The target is a DUF4907 domain-containing protein from Bacteroidota.

Target sequence: MKMKISKKKAYVIALLAIVGITAGIYTRHYYRQHEMLKVEIKPFKTGNGWGYNVMVDKKIYIHQETIPAFAGNQSFKSEEDAIKTGNLVIKKMIAGNLLPALSAEEVMGLGIRPTLSAH

Starting minibinder: MELSDMEKYDLRVKAFGRFIRENNLKEELPVGVELDEEGNIKPVNLPDPEEVKEVRKRLKEKYGADEEIEKIAKELLEEELSQ

The predicted pose of the binder on its target:
Amino acid sequence: MKMKISKKKAYVIALLAIVGITAGIYTRHYYRQHEMLKVEIKPFKTGNGWGYNVMVDKKIYIHQETIPAFAGNQSFKSEEDAIKTGNLVIKKMIAGNLLPALSAEEVMGLGIRPTLSAH
Amino acid sequence: MELSDMEKYDLRVKAFGRFIRENNLKEELPVGVELDEEGNIKPVNLPDPEEVKEVRKRLKEKYGADEEIEKIAKELLEEELSQ
């Protein structure tokens, strides 16, 4: 017993398959672009402390080795402090700041203190 | 379909870099901010907040940066949609 599909039905099925495959490829491409626009903080060790990278689309967007706004090029004393500061930077980025910056007051508001012996 | 806040930011960062390159304004960027190999703004270190205020003021007043960046961002979005 032979399954028979008319030539017109076979043509329509083939066209629908091509359209479906094309749409699937296009949708996957679009989805991957949206997925690659993730923002995250990646802390890293410096010589004497911690810094952070702000990662956008898996690339380093901001590389920060020292505590912003503090004198003396101090690294963060802990991974947690670096992450907290990086998250504040992300908050400013989402608010639309193309040149995000942190004041000393903002950093100290996170519980991060300068080393007094340096000044 | 609406772009997410992060997608809007990414377009504006690319537009900012293009604005800087096309107008030869790399010297106007704050200390710690550079262009990467793709021509996008890359803060190597977070810049001083007072320097940022002066740079933003200068770019806006002398070069019309706010309007030009928005225009370039729209052009970039149209390019991405057309592929």
């Amino acid at each position: 017993m032979k399954m028979k599909i008319s030539k017109k039905k076979a043509y329509v099925i083939a066209l629908l398959a091509i359209v479906g495959i094309t749409a699937g490829i296009y949708t996957r491409h679009y989805y991957r672009q949206h997925e690659m626009l993730k923002v995250e903080i990646k802390p890293f060790k410096t010589g004497n402390g911690w810094g952070y990278n702000v990662m956008v689309d898996k690339k380093i967007y901001i590389h920060q080795e020292t505590i912003p706004a503090f004198a003396g090029n101090q690294s963060f004393k802990s991974e947690e402090d670096a992450i907290k500061t990086g998250n504040l930077v992300i908050k400013k980025m989402i608010a639309g700041n193309l040149l995000p910056a942190l004041s000393a007051e903002e950093v100290m508001g996170l519980g991060i203190r300068p080393t007094l012996s340096a000044h | 379909m609406e772009l997410s806040d992060m997608e809007k930011y990414d377009l504006r960062v690319k537009a900012f870099g293009r604005f800087i390159r096309e107008n030869n304004l790399k010297e106007e960027l704050p200390v710690g901010v550079e262009l990467d190999e793709e021509g996008n703004i890359k803060p190597v270190n977070l810049p001083d907040p007072e320097e940022v205020k002066e740079v933003r003021k200068r770019l806006k007043e002398k070069y019309g940066a706010d309007e030009e960046i928005e225009k370039i961002a729209k052009e970039l979005l149209e390019e991405e949609l057309s592929q």

Every structure and binding effect here is a computer prediction, not a measurement.

Our first candidate is F16->V, in the binder's first helix, where the phenylalanine rests against the target's L98 and L99. The predicted effect is strongly negative. No reliable bound pose emerges, perhaps because a short, beta-branched valine reaches those leucines poorly and is less at home in a helix. The starting design remains our baseline, the design to beat.

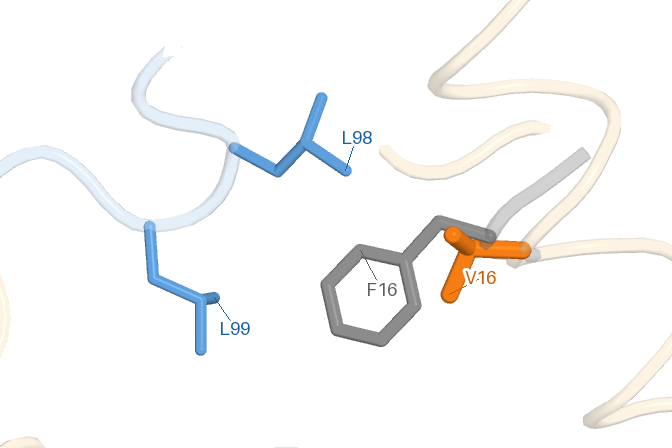
F16->V overlaid on the baseline pose, with the old side chain gray, the new one orange, and target residues L98 and L99 blue. In every panel, a dashed line is a polar contact in that particular model; the description keeps to bonds found in a majority of the models.

Next come E7->T and D10->V, at two acidic residues of that helix that both touch the target's L37. The modelled interface is about as good as before. V10 keeps its contact, while T7 only grazes the target's E35, so neither charge seems essential.

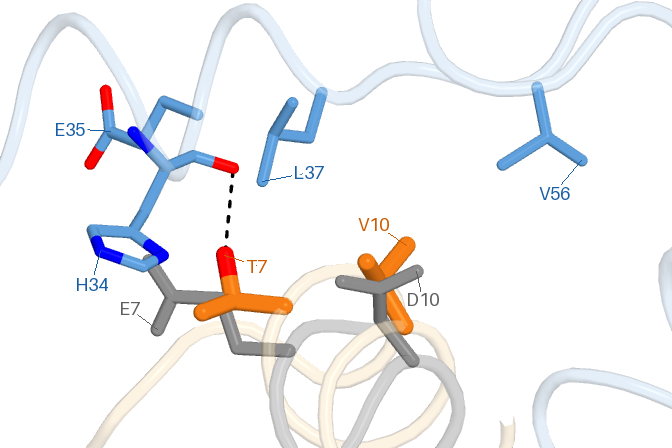
E7->T and D10->V with target residues H34, E35, L37 and V56.

With F16->L, we return to the ring lying against the target's L98 and L99. The result is a large predicted loss, with no convincing pose. Leucine is hydrophobic and suits helices, so those qualities are apparently not enough in this sequence.

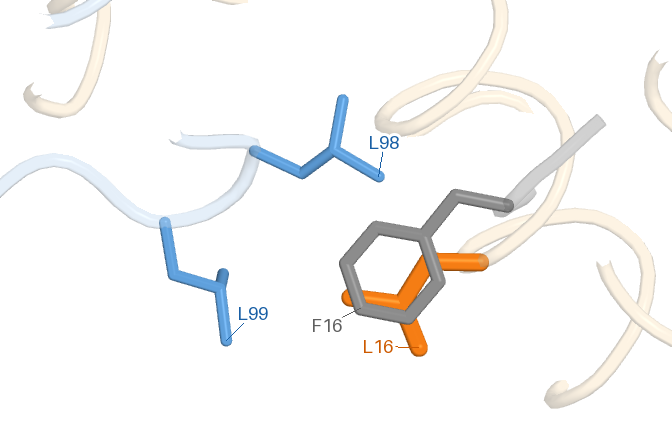
F16->L on the baseline pose, beside target L98 and L99.

Y9->H replaces a first-helix tyrosine that nestles among the target's Y61, M93 and G96 to L98, hydrogen-bonding to Y61 and the N97 backbone. The predicted effect is neutral. Histidine touches target M93 and L98 and bonds to the M93 backbone, which may offset the lost contacts, including that of binder R12 with L98.

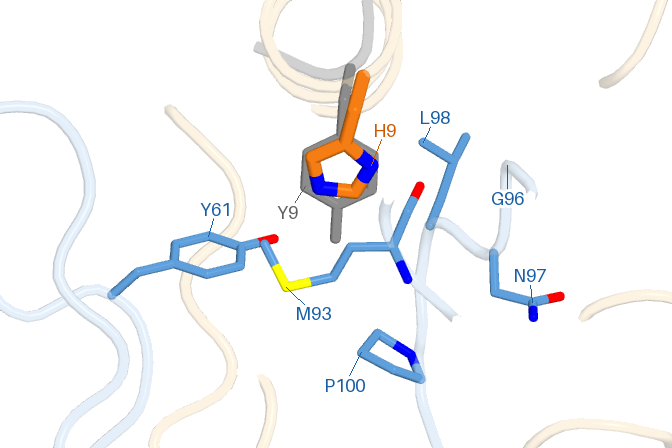
Y9->H among target Y61, M93, G96, N97, L98 and P100.

F16->I puts another aliphatic side chain where the ring meets the target's leucine pair. The modelled interface deteriorates sharply, and the binder cannot be placed reliably. Taken with valine and leucine, this suggests that the starting design depends on the ring's size or shape.

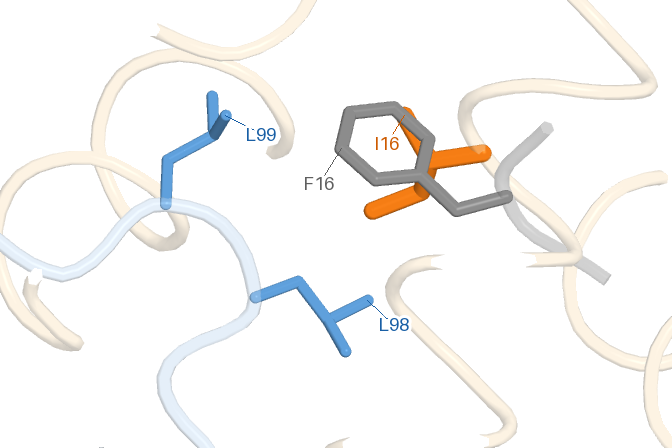
F16->I on the baseline pose, facing target L98 and L99.

Near the start of that helix, M6->I changes a methionine touching the target's V39 and V56. There is no real predicted gain or loss. Isoleucine keeps V39 and trades V56 for the target's L37, plausibly an even hydrophobic exchange. Our baseline is still the starting design.

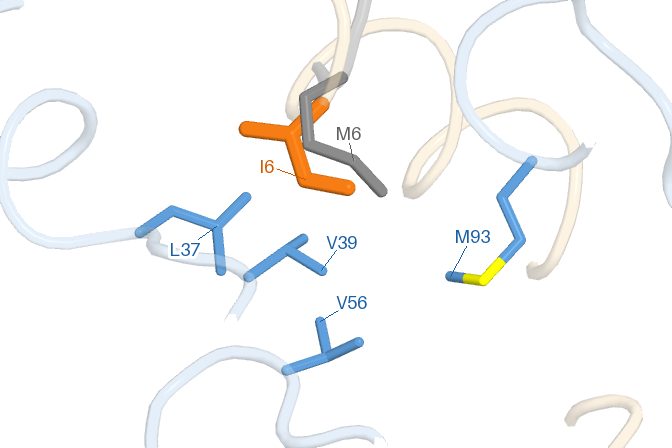
M6->I with target L37, V39, V56 and M93.

On the binder's second strand, K42->Y replaces a lysine that leans on the target's Y61. The modelled interface improves, and this candidate becomes the baseline. Tyrosine spans target I60, Y61 and H63, and its broad ring probably covers that strand better. Nearby, binder D10 takes over the hydrogen bond to target Y61 from Y9.

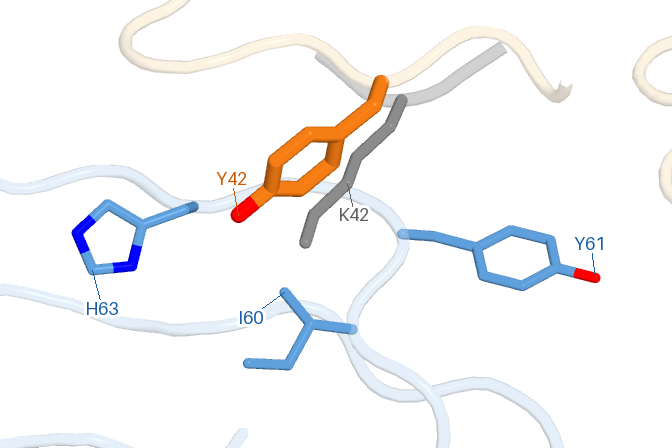
K42->Y against target I60, Y61 and H63.

Now take D36->A, N45->S, P49->L and I69->F together. Binder D36 forms a salt bridge with target K59, and the loop residue N45 hydrogen-bonds to target H63, E65 and T66. In the second and third helices, P49 touches target A101 and S103, and I69 touches target L98. The predicted loss is large, and no dependable pose remains. Disturbing the asparagine's bonds is one possible cause, but no mutation is isolated.

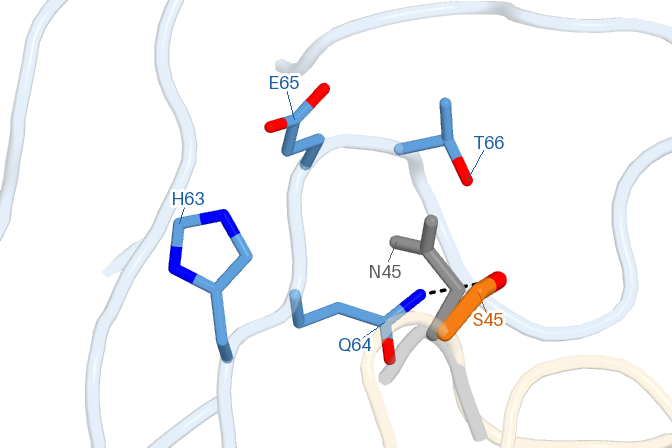
N45->S beside target H63, Q64, E65 and T66.

The next candidate pairs F16->L with R56->K. The phenylalanine sits on the target's L98 and L99, which the second-helix arginine only brushes. The predicted effect is positive, and both mutations join the baseline. L16 holds both leucines and K56 settles against L99, although binder V33 loses its contact there. Remember that F16->L alone disrupts the starting design in the model. Its tolerance here could come from K56, from Y42, or from both.

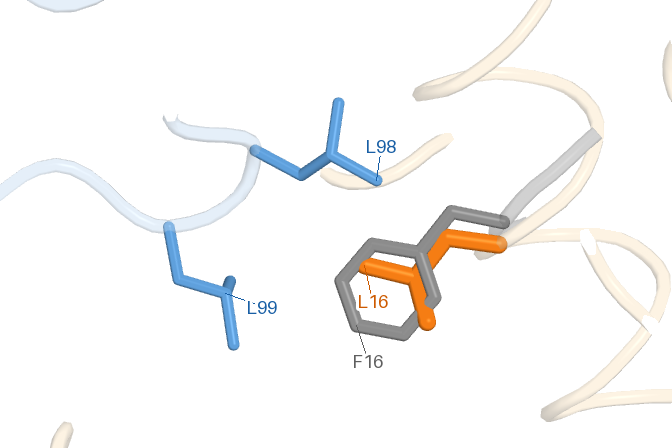
F16->L with target L98 and L99.

I41->L, Y42->I, P43->Y and N45->T rewrite the second strand and the loop after it. I41 hardly reaches the target, while the other three run along its I60 to T66 stretch. The modelled interface deteriorates badly. With no trustworthy pose, we can only suspect that the pairing between binder and target strands is disrupted.

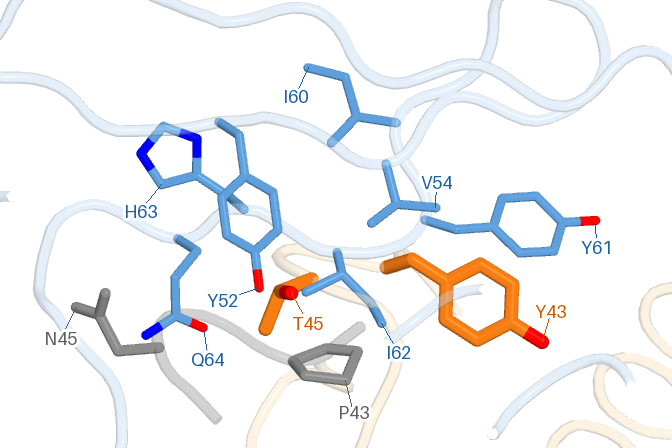
N45->T and P43->Y on the baseline pose, along target I60 to Q64.

Consider D5->V, N45->Y, L46->F and P49->A. Binder D5 touches target I94, N45 makes its hydrogen bonds, L46 tucks among target I62, Q64, V89 and P100, and P49 covers target A101 to S103. We get a large predicted loss and no credible pose. Two adjacent rings may overcrowd the binder's loop, though the other mutations could contribute.

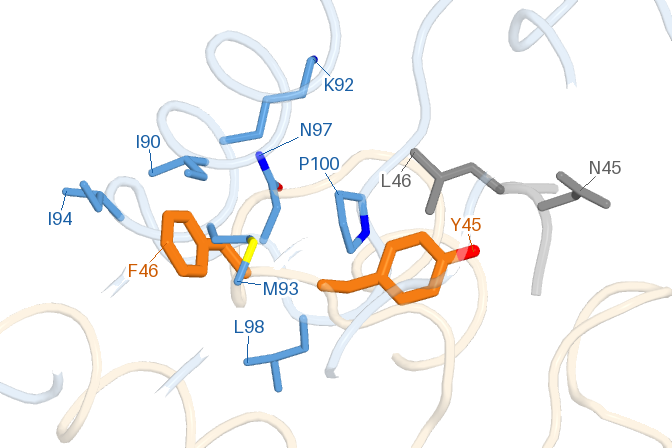
L46->F and N45->Y on the baseline pose, with target residues including I90, M93, L98 and P100.

N45->H changes only the asparagine that bonds to the target's H63, E65 and T66. Its predicted effect is strongly negative. Histidine merely skims target H63 and Q64, and all those bonds disappear, even the one between backbones. The compact amide probably fits this turn of the target in a way that a ring cannot.

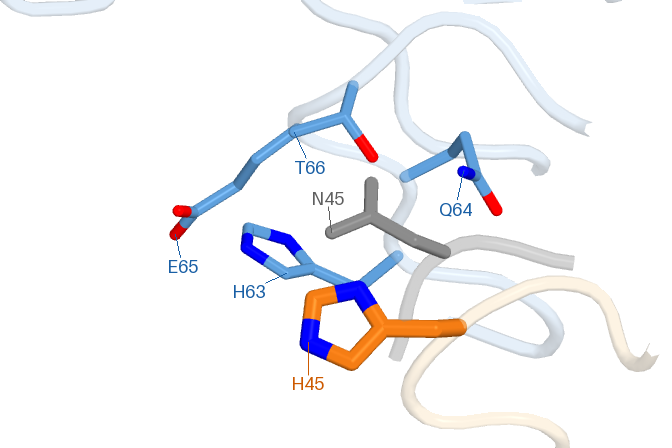
N45->H beside target H63 to T66.

E38->K reverses the charge of a binder loop residue that forms a salt bridge with the target's K59. It brings a predicted gain and enters the baseline. Yet the new lysine sits close to the positive K59, and binder D36 loses its salt bridge too. The contacts do not explain this result.

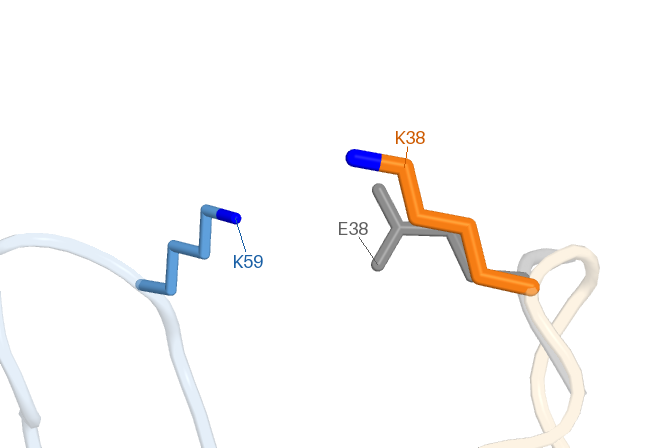
E38->K near target K59.

Next we combine Y9->M, Y42->I, L46->F and V52->I. Binder Y9 meets target Y61, M93 and L98, Y42 covers the target strand, L46 sits by target I62 and V89, and V52 touches target L99 and A101. The modelled interface deteriorates severely, leaving no reliable pose. All the replacements are hydrophobic, so shape probably matters, though we cannot say at which position.

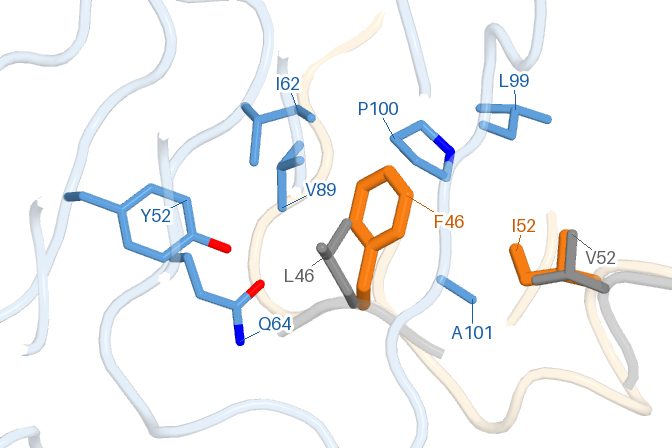
L46->F and V52->I with target residues including I62, Q64, V89, L99 and A101.

Another candidate carries M6->F, Y9->A, P43->L and N45->G. The first two positions face the target's V39, V56 and M93 region, and the other two both bond to its H63 backbone. The predicted loss is large. The pose shifts, and while F6 and L43 find hydrophobic partners, A9 and G45 scarcely touch the target. Stripping those two side chains may outweigh the new packing.

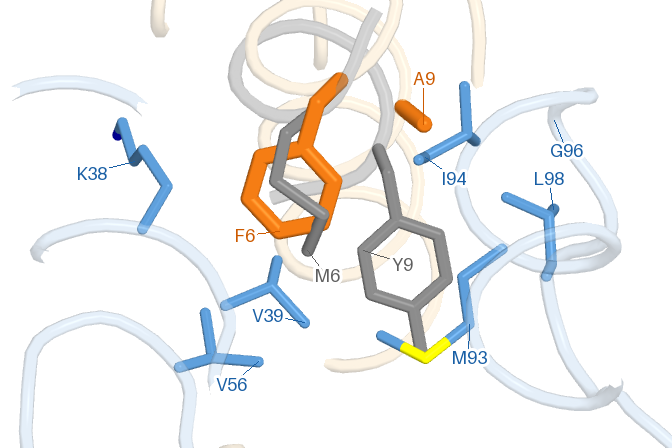
M6->F and Y9->A with target residues including V39, V56, M93 and I94.

Now come K26->E, P43->F, V55->T and E80->Y. The proline touches target I62 and bonds to the H63 backbone, V55 grazes target L99, and the other two make no lasting contact. The modelled interface improves, so all four pass into the baseline. F43 makes backbone hydrogen bonds with target Y61 and H63 and lies against Y61, I62, L99 and P100. Unlike proline, it offers a backbone NH for strand pairing, as well as a large ring. As the only new residue in steady contact, it is a plausible contributor, but this candidate cannot separate the four.

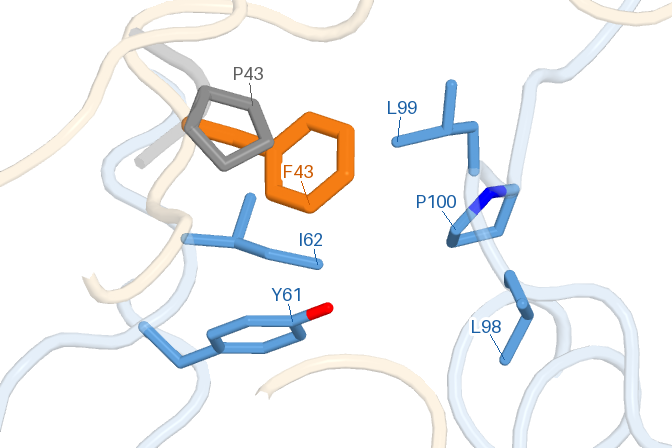
P43->F among target Y61, I62, L98, L99 and P100.

Back in the first helix, R12->I replaces an arginine that lies along the target's L98 and bonds to its G96 backbone. The predicted effect is heavily negative, with no dependable pose. Isoleucine lacks both the reach and the side-chain hydrogen-bond donors, which may be why.

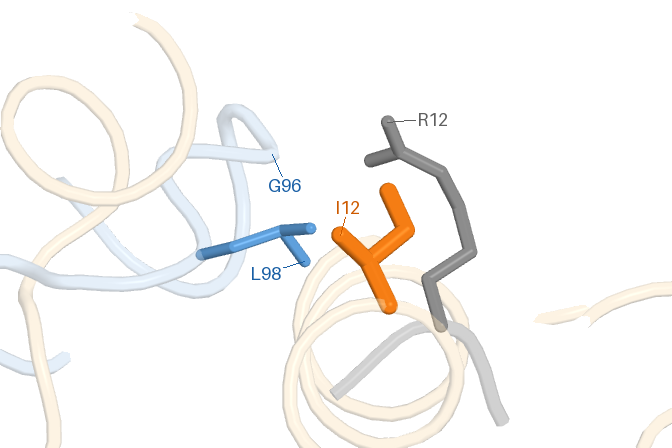
R12->I on the baseline pose, near target G96 and L98.

Then we have D5->E, Y9->W, N45->Q and K56->I. Binder D5 touches target I94, Y9 bonds to target Y61 and L98, N45 bonds along target H63 to T66, and K56 now just brushes target L99. A large predicted loss follows, and the binder has no convincing placement. Larger side chains at 9 and 45 might misalign the hydrogen bonds, but the cause is unresolved.

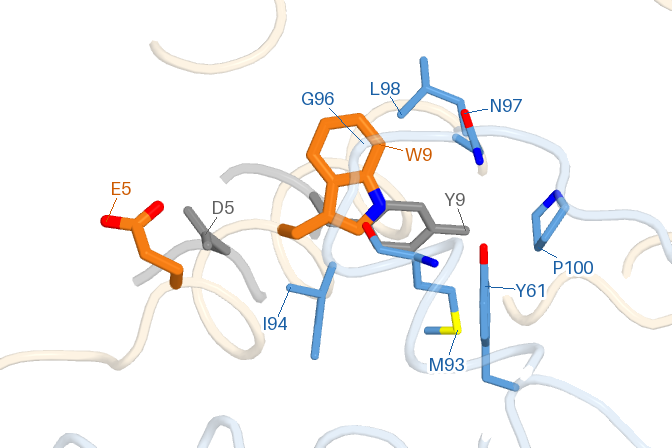
Y9->W and D5->E on the baseline pose, with target residues including Y61, M93, I94 and L98.

F43->S removes the ring that bridges the target's Y61, I62, L99 and P100. The modelled interface deteriorates, and the baseline keeps F43. Serine retains both backbone hydrogen bonds but packs only against I62, which suggests that the ring contributes something beyond strand pairing.

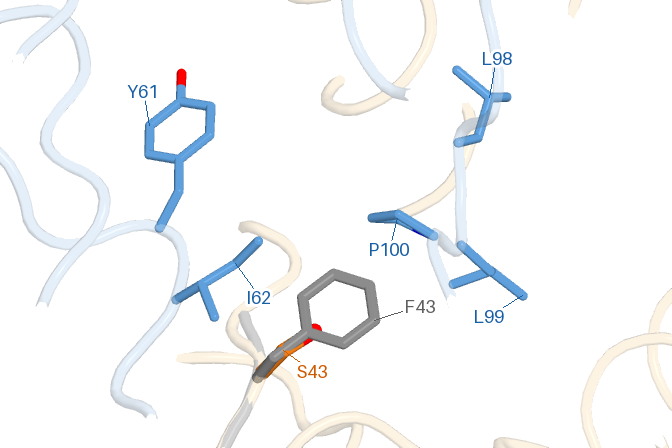
F43->S with target Y61, I62, L98, L99 and P100.

The best design therefore carries F16->L, K26->E, E38->K, K42->Y, P43->F, V55->T, R56->K and E80->Y. It shows a large predicted gain over the start, and its interface is modelled with confidence.

Final sequence: MELSDMEKYDLRVKALGRFIRENNLEEELPVGVELDEKGNIYFVNLPDPEEVKETKKRLKEKYGADEEIEKIAKELLEEYLSQ

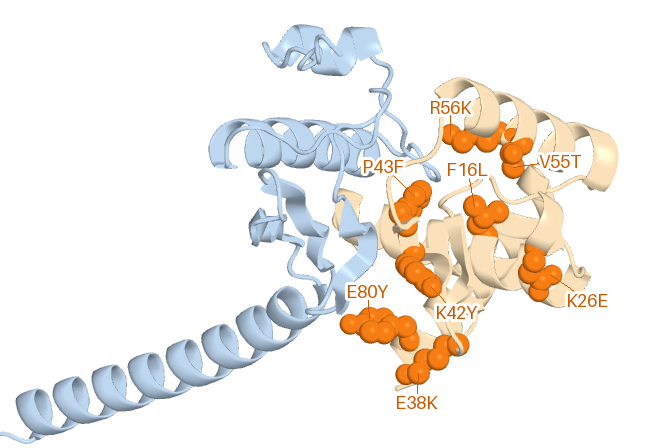
The final complex, with the target pale blue, the binder pale orange, and side chains that differ from the start as orange spheres.

So what does this target want? The predictions favor a binder strand paired with the target's Y61 to H63, carrying tyrosine at 42 and phenylalanine at 43. Just beyond it, they favor asparagine at 45 to hydrogen-bond with the target's turn. Binder L46 fits against target I62 and V89, though it is never varied alone.

They also favor covering the target's L98 and L99, using arginine at 12, which reaches the target's G96 backbone as well, and a hydrophobic side chain at 16. That means phenylalanine in the starting context, or leucine alongside Y42 and K56. Binder positions 6, 7, 9 and 10 accept some substitutions, and lysine is preferred to glutamate at 38 for reasons that remain unclear.

The predictions argue against replacing binder N45 or R12, shrinking F43, or putting a beta-branched residue at 16. Changing several close contacts at once is also best avoided, since it repeatedly brings a large predicted loss.